Side-chain swaps in a nanobody directed at a Bacillota tyrosine phosphatase

The starting design was a 114-residue nanobody, modelled with its three CDR loops and part of its framework against the C-terminal region of Ptp, a low molecular weight protein-tyrosine phosphatase from Bacillota.

Target sequence: MKILLVCTGNTCRSPMAEGILKRLLPDCDISSAGIATQDGLSASENALLAMSEIGIDISAHKSRRISGDDAQNSDLILCMTRGHKMFFNNVKGNTFTLGEFAGVDEEVSDPYGAELDEYRACRDQLQRLLEIIAEKIKTQE

Starting nanobody: QVQLVESGGGLVQVGGSLRLSCVVSGSVSRLLVMGWYRQAPGKRREMVADIIVGDNPIYAGSVKGRFTISRDNAKKTSYLQMNNVKPEDTGVYYCRLLSKRLYWGQGTQVTVSS

Folding the sequences together gives this model.
Amino acid sequence: MKILLVCTGNTCRSPMAEGILKRLLPDCDISSAGIATQDGLSASENALLAMSEIGIDISAHKSRRISGDDAQNSDLILCMTRGHKMFFNNVKGNTFTLGEFAGVDEEVSDPYGAELDEYRACRDQLQRLLEIIAEKIKTQE
Amino acid sequence: QVQLVESGGGLVQVGGSLRLSCVVSGSVSRLLVMGWYRQAPGKRREMVADIIVGDNPIYAGSVKGRFTISRDNAKKTSYLQMNNVKPEDTGVYYCRLLSKRLYWGQGTQVTVSS
């Protein structure tokens, strides 16, 4: 199963989400991208630090702008917010927010420009949502 | 081979009701997301409703409050209850399943007439 994680910049939320989900679903093809970014940016310093605290190294991450092929080539697209979801129009029927897929009414707010504690809170939110999502997906195997 | 078979389409009067069914046949590991999409002539296919494992339904704004999606995992079946139908609900309704892969049904015609 090919899973794409989407946020705006692909330097904060979706790189952290990618790292978490790869650990939870090692047999899936997991990547991330940004709706409004340029290719080749590193993950933010606070994202790197927050993730290293739980033993996940995302230092090799390079940002990537979403392409038209991504929607067609992905089995599942998971977005941080409803705004990201609307970008895809859900034409293929494979695009959801993390909250929708987990069955909770929440979005993952952008920690950009904030202190490390906000990145830790975002990481913990992502961990909780992605544990639920991963459990739903694992029972497919 | 996995197949999705829609039924229940046909003619319905404006303001009436119709119930679509989709049965999944063949070997499938898990019914992760079951859904209904529709396409009117000359328009792109659009989402109508999805229901995620754990019975979490999601609706398009244009059908919220009028349509209800449900699923019966034991029968491998999803249902779309269409109430208070409007002329703009006319189109081909496709069943969709996300398991390890994405599967589509062949579609069933719904025609809303006055």

Numbering is sequential along each chain rather than by an antibody scheme. Binder V33, D50, I52 and I58 gathered around target F96, with V33 and I52 also touching target F101. CDR1 reached the target's C-terminus, while CDR3 and framework Y37 and W104 met the target loop spanning N90 to G93.

All structures were computed, and every binding change reflects how a prediction rated the interface, not a measurement. Each variant was built on and compared with the best design so far, the reference.

Variant 1 carried R96H in CDR3, where the arginine had lain against target G93 and hydrogen-bonded to its backbone. The swap was predicted to boost binding and was kept. Histidine preserved the hydrogen bond, suggesting that a compact, mostly neutral donor suited this loop better than a long cation near target K92.

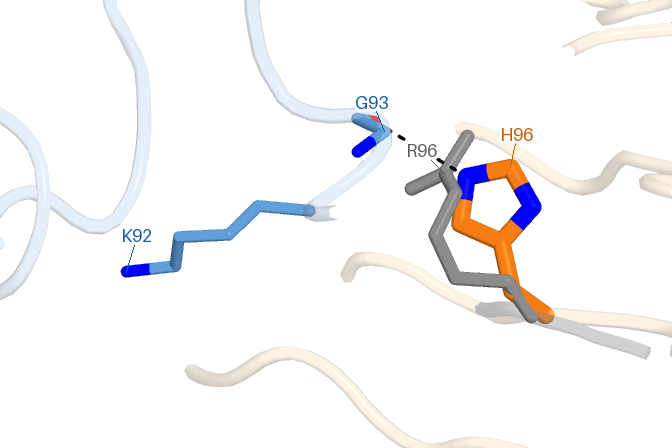
R96H beside target K92 and G93, with the old side chain gray, the new one orange and target residues blue. The close-ups each come from a single predicted structure, whose polar contacts are dashed; some don't hold up in repeat predictions, and the text doesn't count them.

Variant 2 combined R30N, N56F and H96R. Binder R30 had touched target T139, while N56 and H96 had bonded to the backbone of target E100 and G93, respectively. The modelled interaction became much weaker. N30 bonded to the backbone of target I137, and R96 still bonded to G93, but F56 merely rested on target G103. The lost E100 bond and the returning arginine could both have contributed.

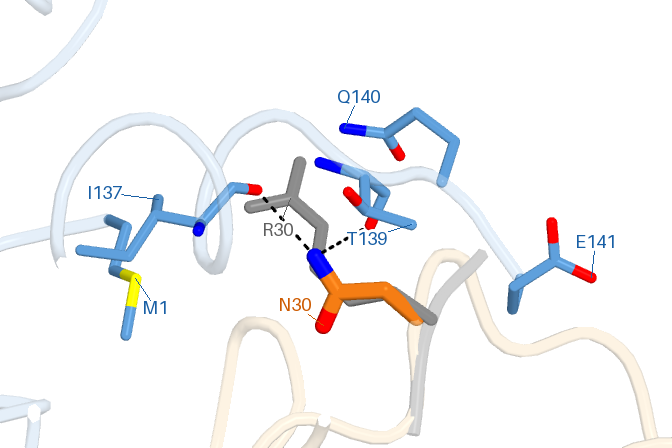
R30N near target I137, T139 and Q140.

Variant 3 paired I58L in CDR2 with L102I in CDR3, at residues that had contacted target F96 and E100, and target K92, respectively. It scored above the reference in predicted binding and replaced it. L58 kept the same partners, and I102 added target N94. Shifting the side-chain branches may have improved the fit, though neither swap could be credited alone.

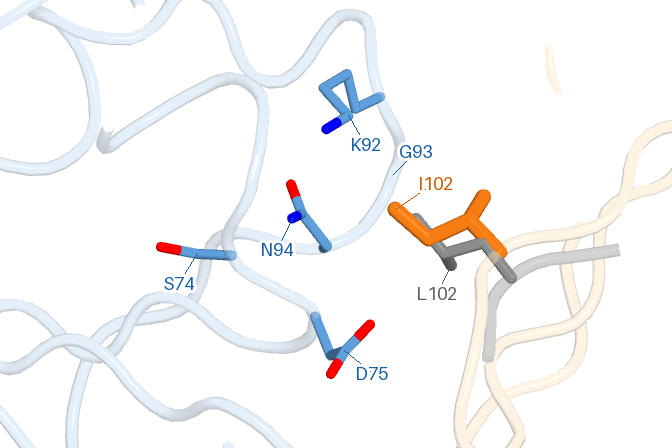
L102I beside target K92, G93 and N94.

Variant 4 introduced R30K and S99A. In the new reference, R30 had bonded to the backbone of target I137 and K138 and touched Q140, while S99 had grazed target M1. Predicted binding was essentially unchanged, and neither swap was retained. K30 kept only the Q140 contact and A99 remained marginal, so the arginine's bonds appeared dispensable.

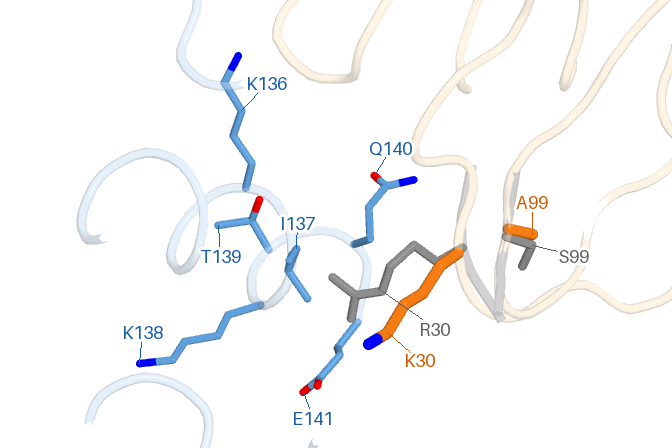
R30K and S99A, with target I137, K138 and Q140.

Variant 5 made the CDR1 swap L32A, shortening a side chain that had leaned on target K136 and I137. This was predicted to diminish binding sharply. The nanobody could no longer be placed reliably, probably because a methyl group could not replace leucine's hydrophobic bulk.

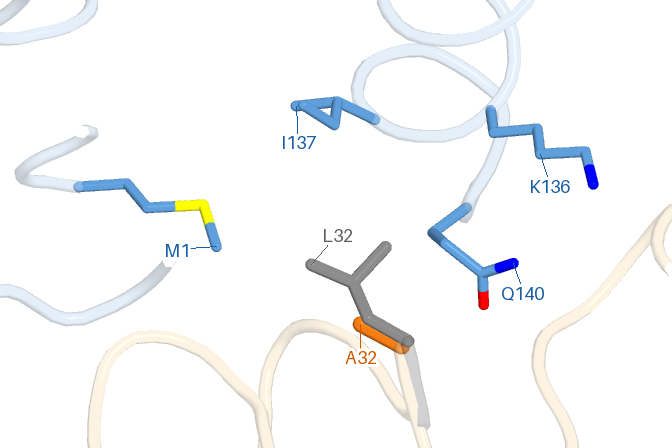
L32A overlaid on the reference pose, near target M1, K136 and I137.

Variant 6 tested H96R alone, replacing the histidine that had touched and bonded to target G93. It scored far below the reference in modelled binding. Arginine made the same contacts, but binder Y37 lost a hydrogen bond to target N90. The longer side chain may have disturbed its neighbours, and it could account for much of the decline in variant 2.

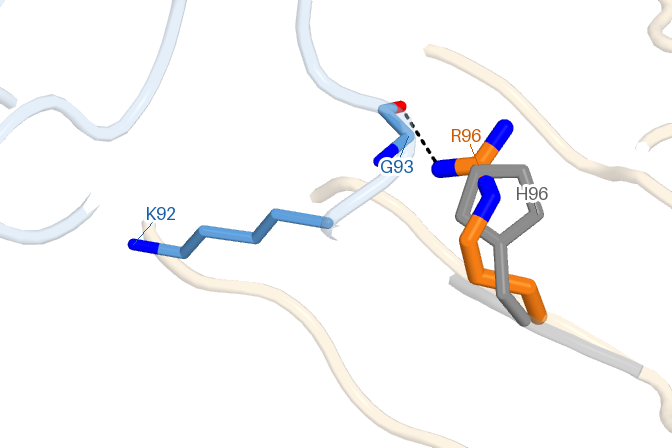
H96R beside target K92 and G93.

Variant 7 combined L31F and L58F. Binder L31 had only brushed target Q140, whereas L58 had sat against target F96 and E100. The computed interaction weakened greatly. Neither phenylalanine held a steady contact. Binder D50 left target F96 and binder N56 lost its E100 bond, and a new salt bridge from binder D55 to target K136 did not compensate. A ring at position 58 may have displaced CDR2.

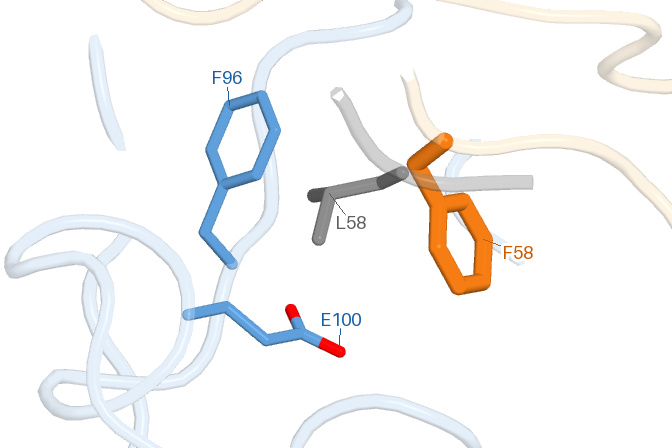
L58F near target F96 and E100.

Variant 8 joined V33I with L58S. Both original residues had touched target F96, with V33 also meeting target F101 and L58 meeting target E100. Predicted binding fell steeply, and no dependable pose emerged. Crowding at position 33, loss of nonpolar surface at 58, or both could have spoiled the fit.

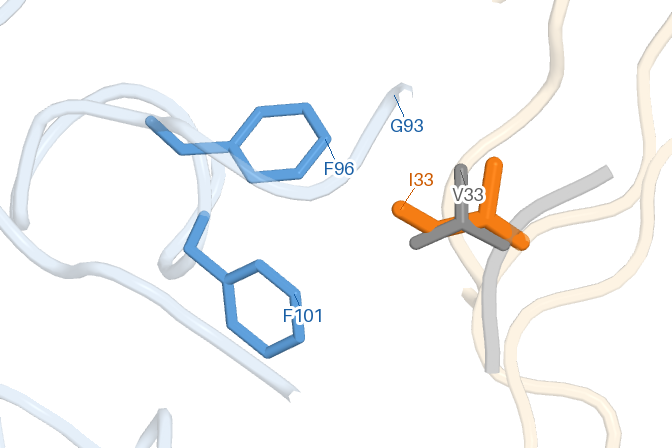
V33I near target G93, F96 and F101.

Variant 9 carried R30K, L32I and P57T. Binder R30 had bonded to the backbone of target I137 and K138, L32 had touched target K136 and I137, and P57 had lacked a steady partner. The modelled interaction grew stronger, and this became the reference. K30 bonded to the backbone of target E135, K136 and K138, I32 moved onto target F101, and T57 made no lasting contact. Binder N56 also gained a bond to target K136, and binder L98 reached target L76. Lysine suits the exposed carbonyls at a helix end, but R30K had brought no gain in variant 4, so the benefit probably involved the other swaps.

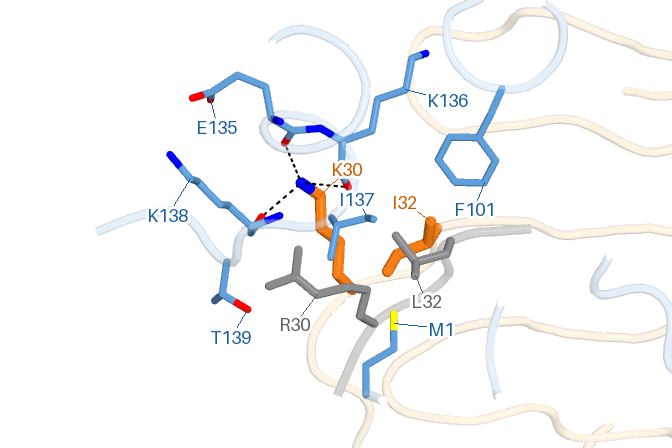
R30K and L32I with target F101, E135, K136 and K138.

Variant 10 combined N56S, L98E and R101G. Binder N56 had bonded to target K136 and the E100 backbone, L98 had covered target M1, D75 and L76, and R101 had skimmed D75. The set was predicted to diminish binding severely and left the pose uncertain. Glutamate in a partly nonpolar site beside an aspartate was one plausible cause, though serine's shorter reach or glycine's flexibility might also have mattered.

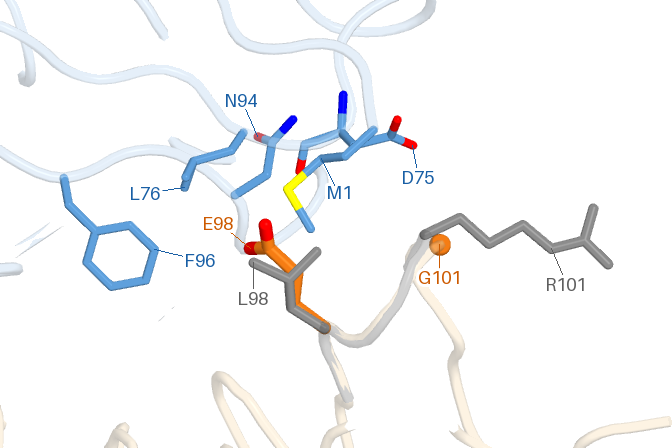
L98E and R101G overlaid on the reference pose, near target M1, D75 and L76.

Variant 11 paired L31M and S99A. Binder L31 had no steady partner, and S99 had barely reached target M1. Predicted binding stayed level, and the reference stood. Both positions remained peripheral, which probably explained their tolerance, while binder I102 gained target D75 and binder L98 lost target M1.

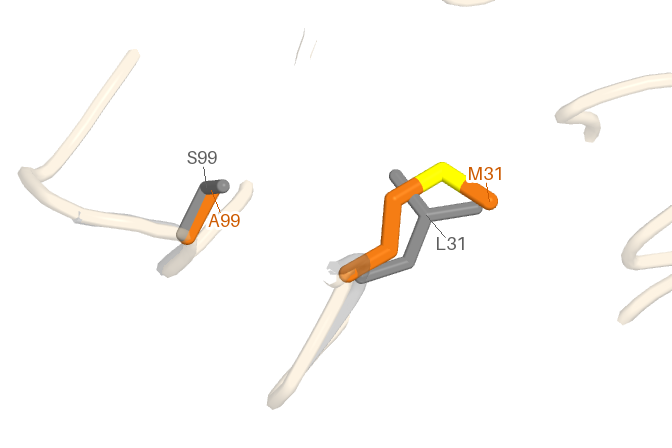
S99A and L31M, with no target residue close enough to draw.

Variant 12 introduced K30Q and L58H, replacing the lysine bonded to the backbone of target E135, K136 and K138 and the leucine on target F96 and E100. It scored well below the reference in computed binding. Q30 only grazed the target's tail, and H58 touched just E100. Binder V33 and D50 also lost target F101 and F96, respectively. Losing the charged donor and making position 58 more polar could each have loosened the interface.

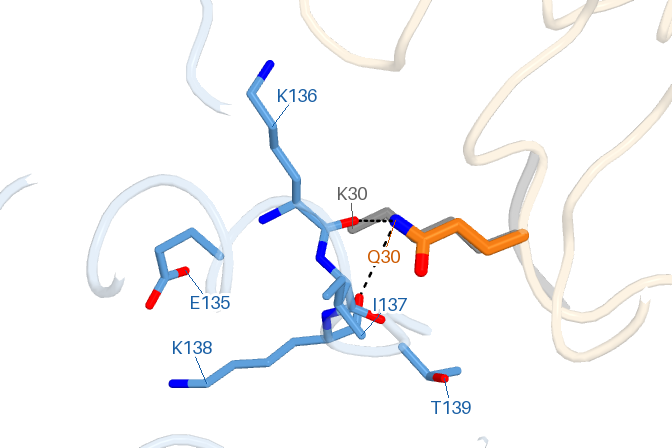
K30Q near target E135, K136 and K138.

Variant 13 combined N56G and I102L. Binder N56 had engaged target E100, G103 and K136, and I102 had touched target K92 and N94. The modelled interaction was far weaker. G56 had no stable contact, and L102 retained only K92. Removing the amide, which can both donate and accept hydrogen bonds, probably contributed, but the swaps were not separated.

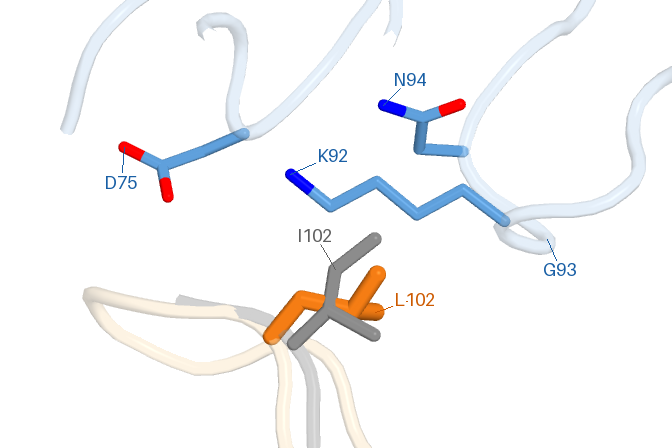
I102L beside target K92 and N94.

Variant 14 carried I52W and L58M in CDR2. Binder I52 had rested on target F96 and F101, and L58 on target F96 and E100. A large loss of binding was predicted, without a trustworthy pose. Tryptophan may have been too large for this site, although methionine's role remained unresolved.

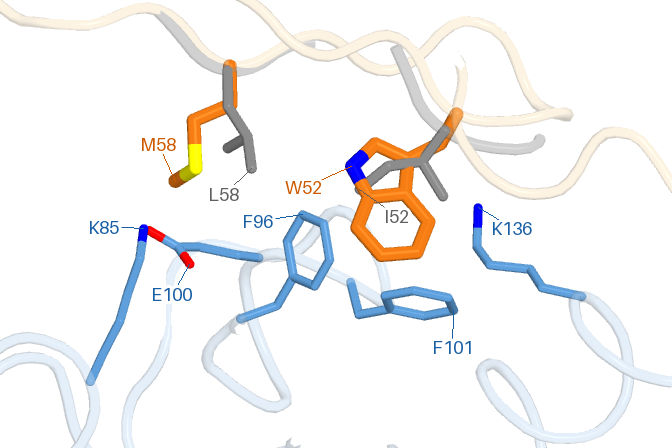
I52W and L58M overlaid on the reference pose, near target F96, E100 and F101.

Variant 15 paired N56I, at the residue bonded to target E100 and K136, with R101K, at one barely reaching target D75. It scored below the reference in predicted binding. I56 touched target G103 but formed no hydrogen bonds, while K101 stayed marginal. The missing amide was the likelier cause.

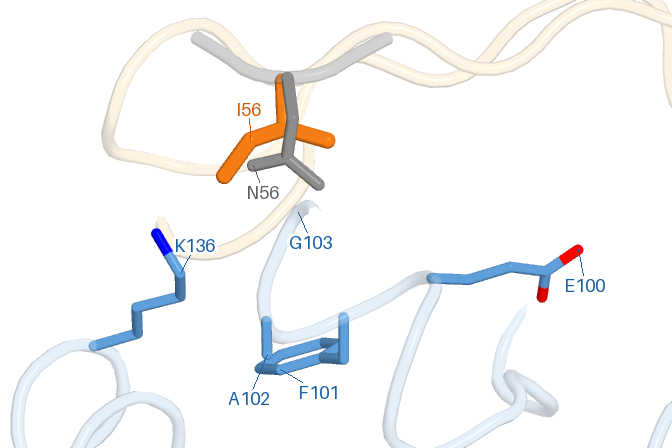
N56I near target E100, G103 and K136.

Variant 16 tested L31M alone, at a position with no consistent target contact. The modelled interaction held steady, and the swap was not adopted. M31 likewise found no partner. Binder L98 lost target L76, apparently at little cost.

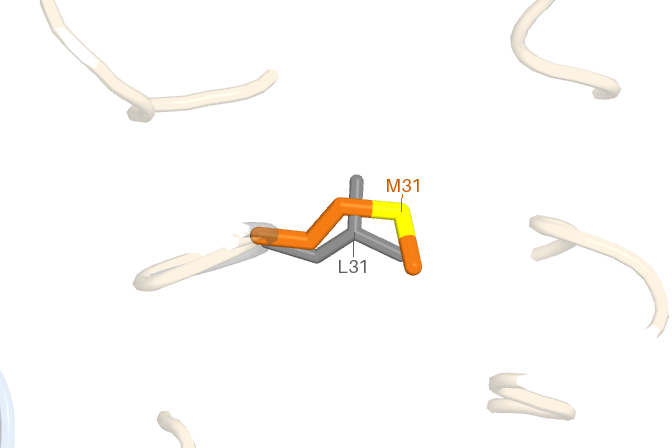
L31M, with no target residue near enough to be shown.

Variant 17 combined H96Y and L98R in CDR3, where H96 had touched target G93 and L98 had touched target M1, D75 and L76. Predicted binding dropped far below that of the reference. The nanobody adopted a different pose, with Y96 bonded to target N89 and R98 grazing target N89 and N90. The larger side chains may not have fitted the earlier arrangement.

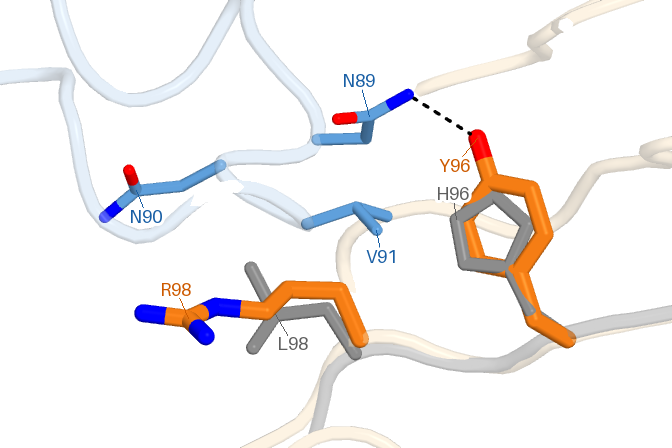
L98R and H96Y near target N89, N90 and V91, with the reference binder overlaid on the variant's pose.

The best design overall was variant 9, carrying R30K, L32I, P57T, I58L, R96H and L102I. Its interface was confidently modelled, and it was predicted to bind far better than the start.

Final nanobody: QVQLVESGGGLVQVGGSLRLSCVVSGSVSKLIVMGWYRQAPGKRREMVADIIVGDNTLYAGSVKGRFTISRDNAKKTSYLQMNNVKPEDTGVYYCHLLSKRIYWGQGTQVTVSS

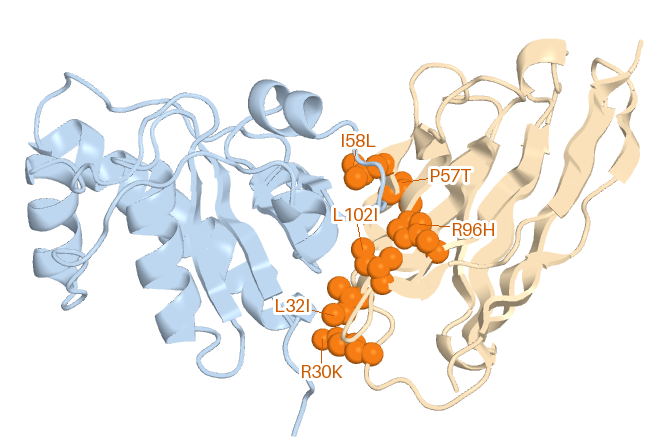
The final complex, with the target pale blue, the binder pale orange and side chains differing from the start as orange spheres.

The predictions favored branched aliphatic residues around target F96 and F101, namely binder I32, V33, I52 and L58. Around this core they favored lysine at binder position 30 for the target's helix-end backbone, asparagine at 56 for target E100 and K136, histidine at 96 against target G93, leucine at 98 near target M1, and isoleucine at 102 against target K92 and N94. Binder L31M and S99A made little difference. The clearest things to avoid were alanine at 32 and arginine at 96. On evidence from combined swaps only, the predictions also disfavored aromatic residues at 52 or 58, polar residues at 58, charge at 98 and loss of the amide at 56.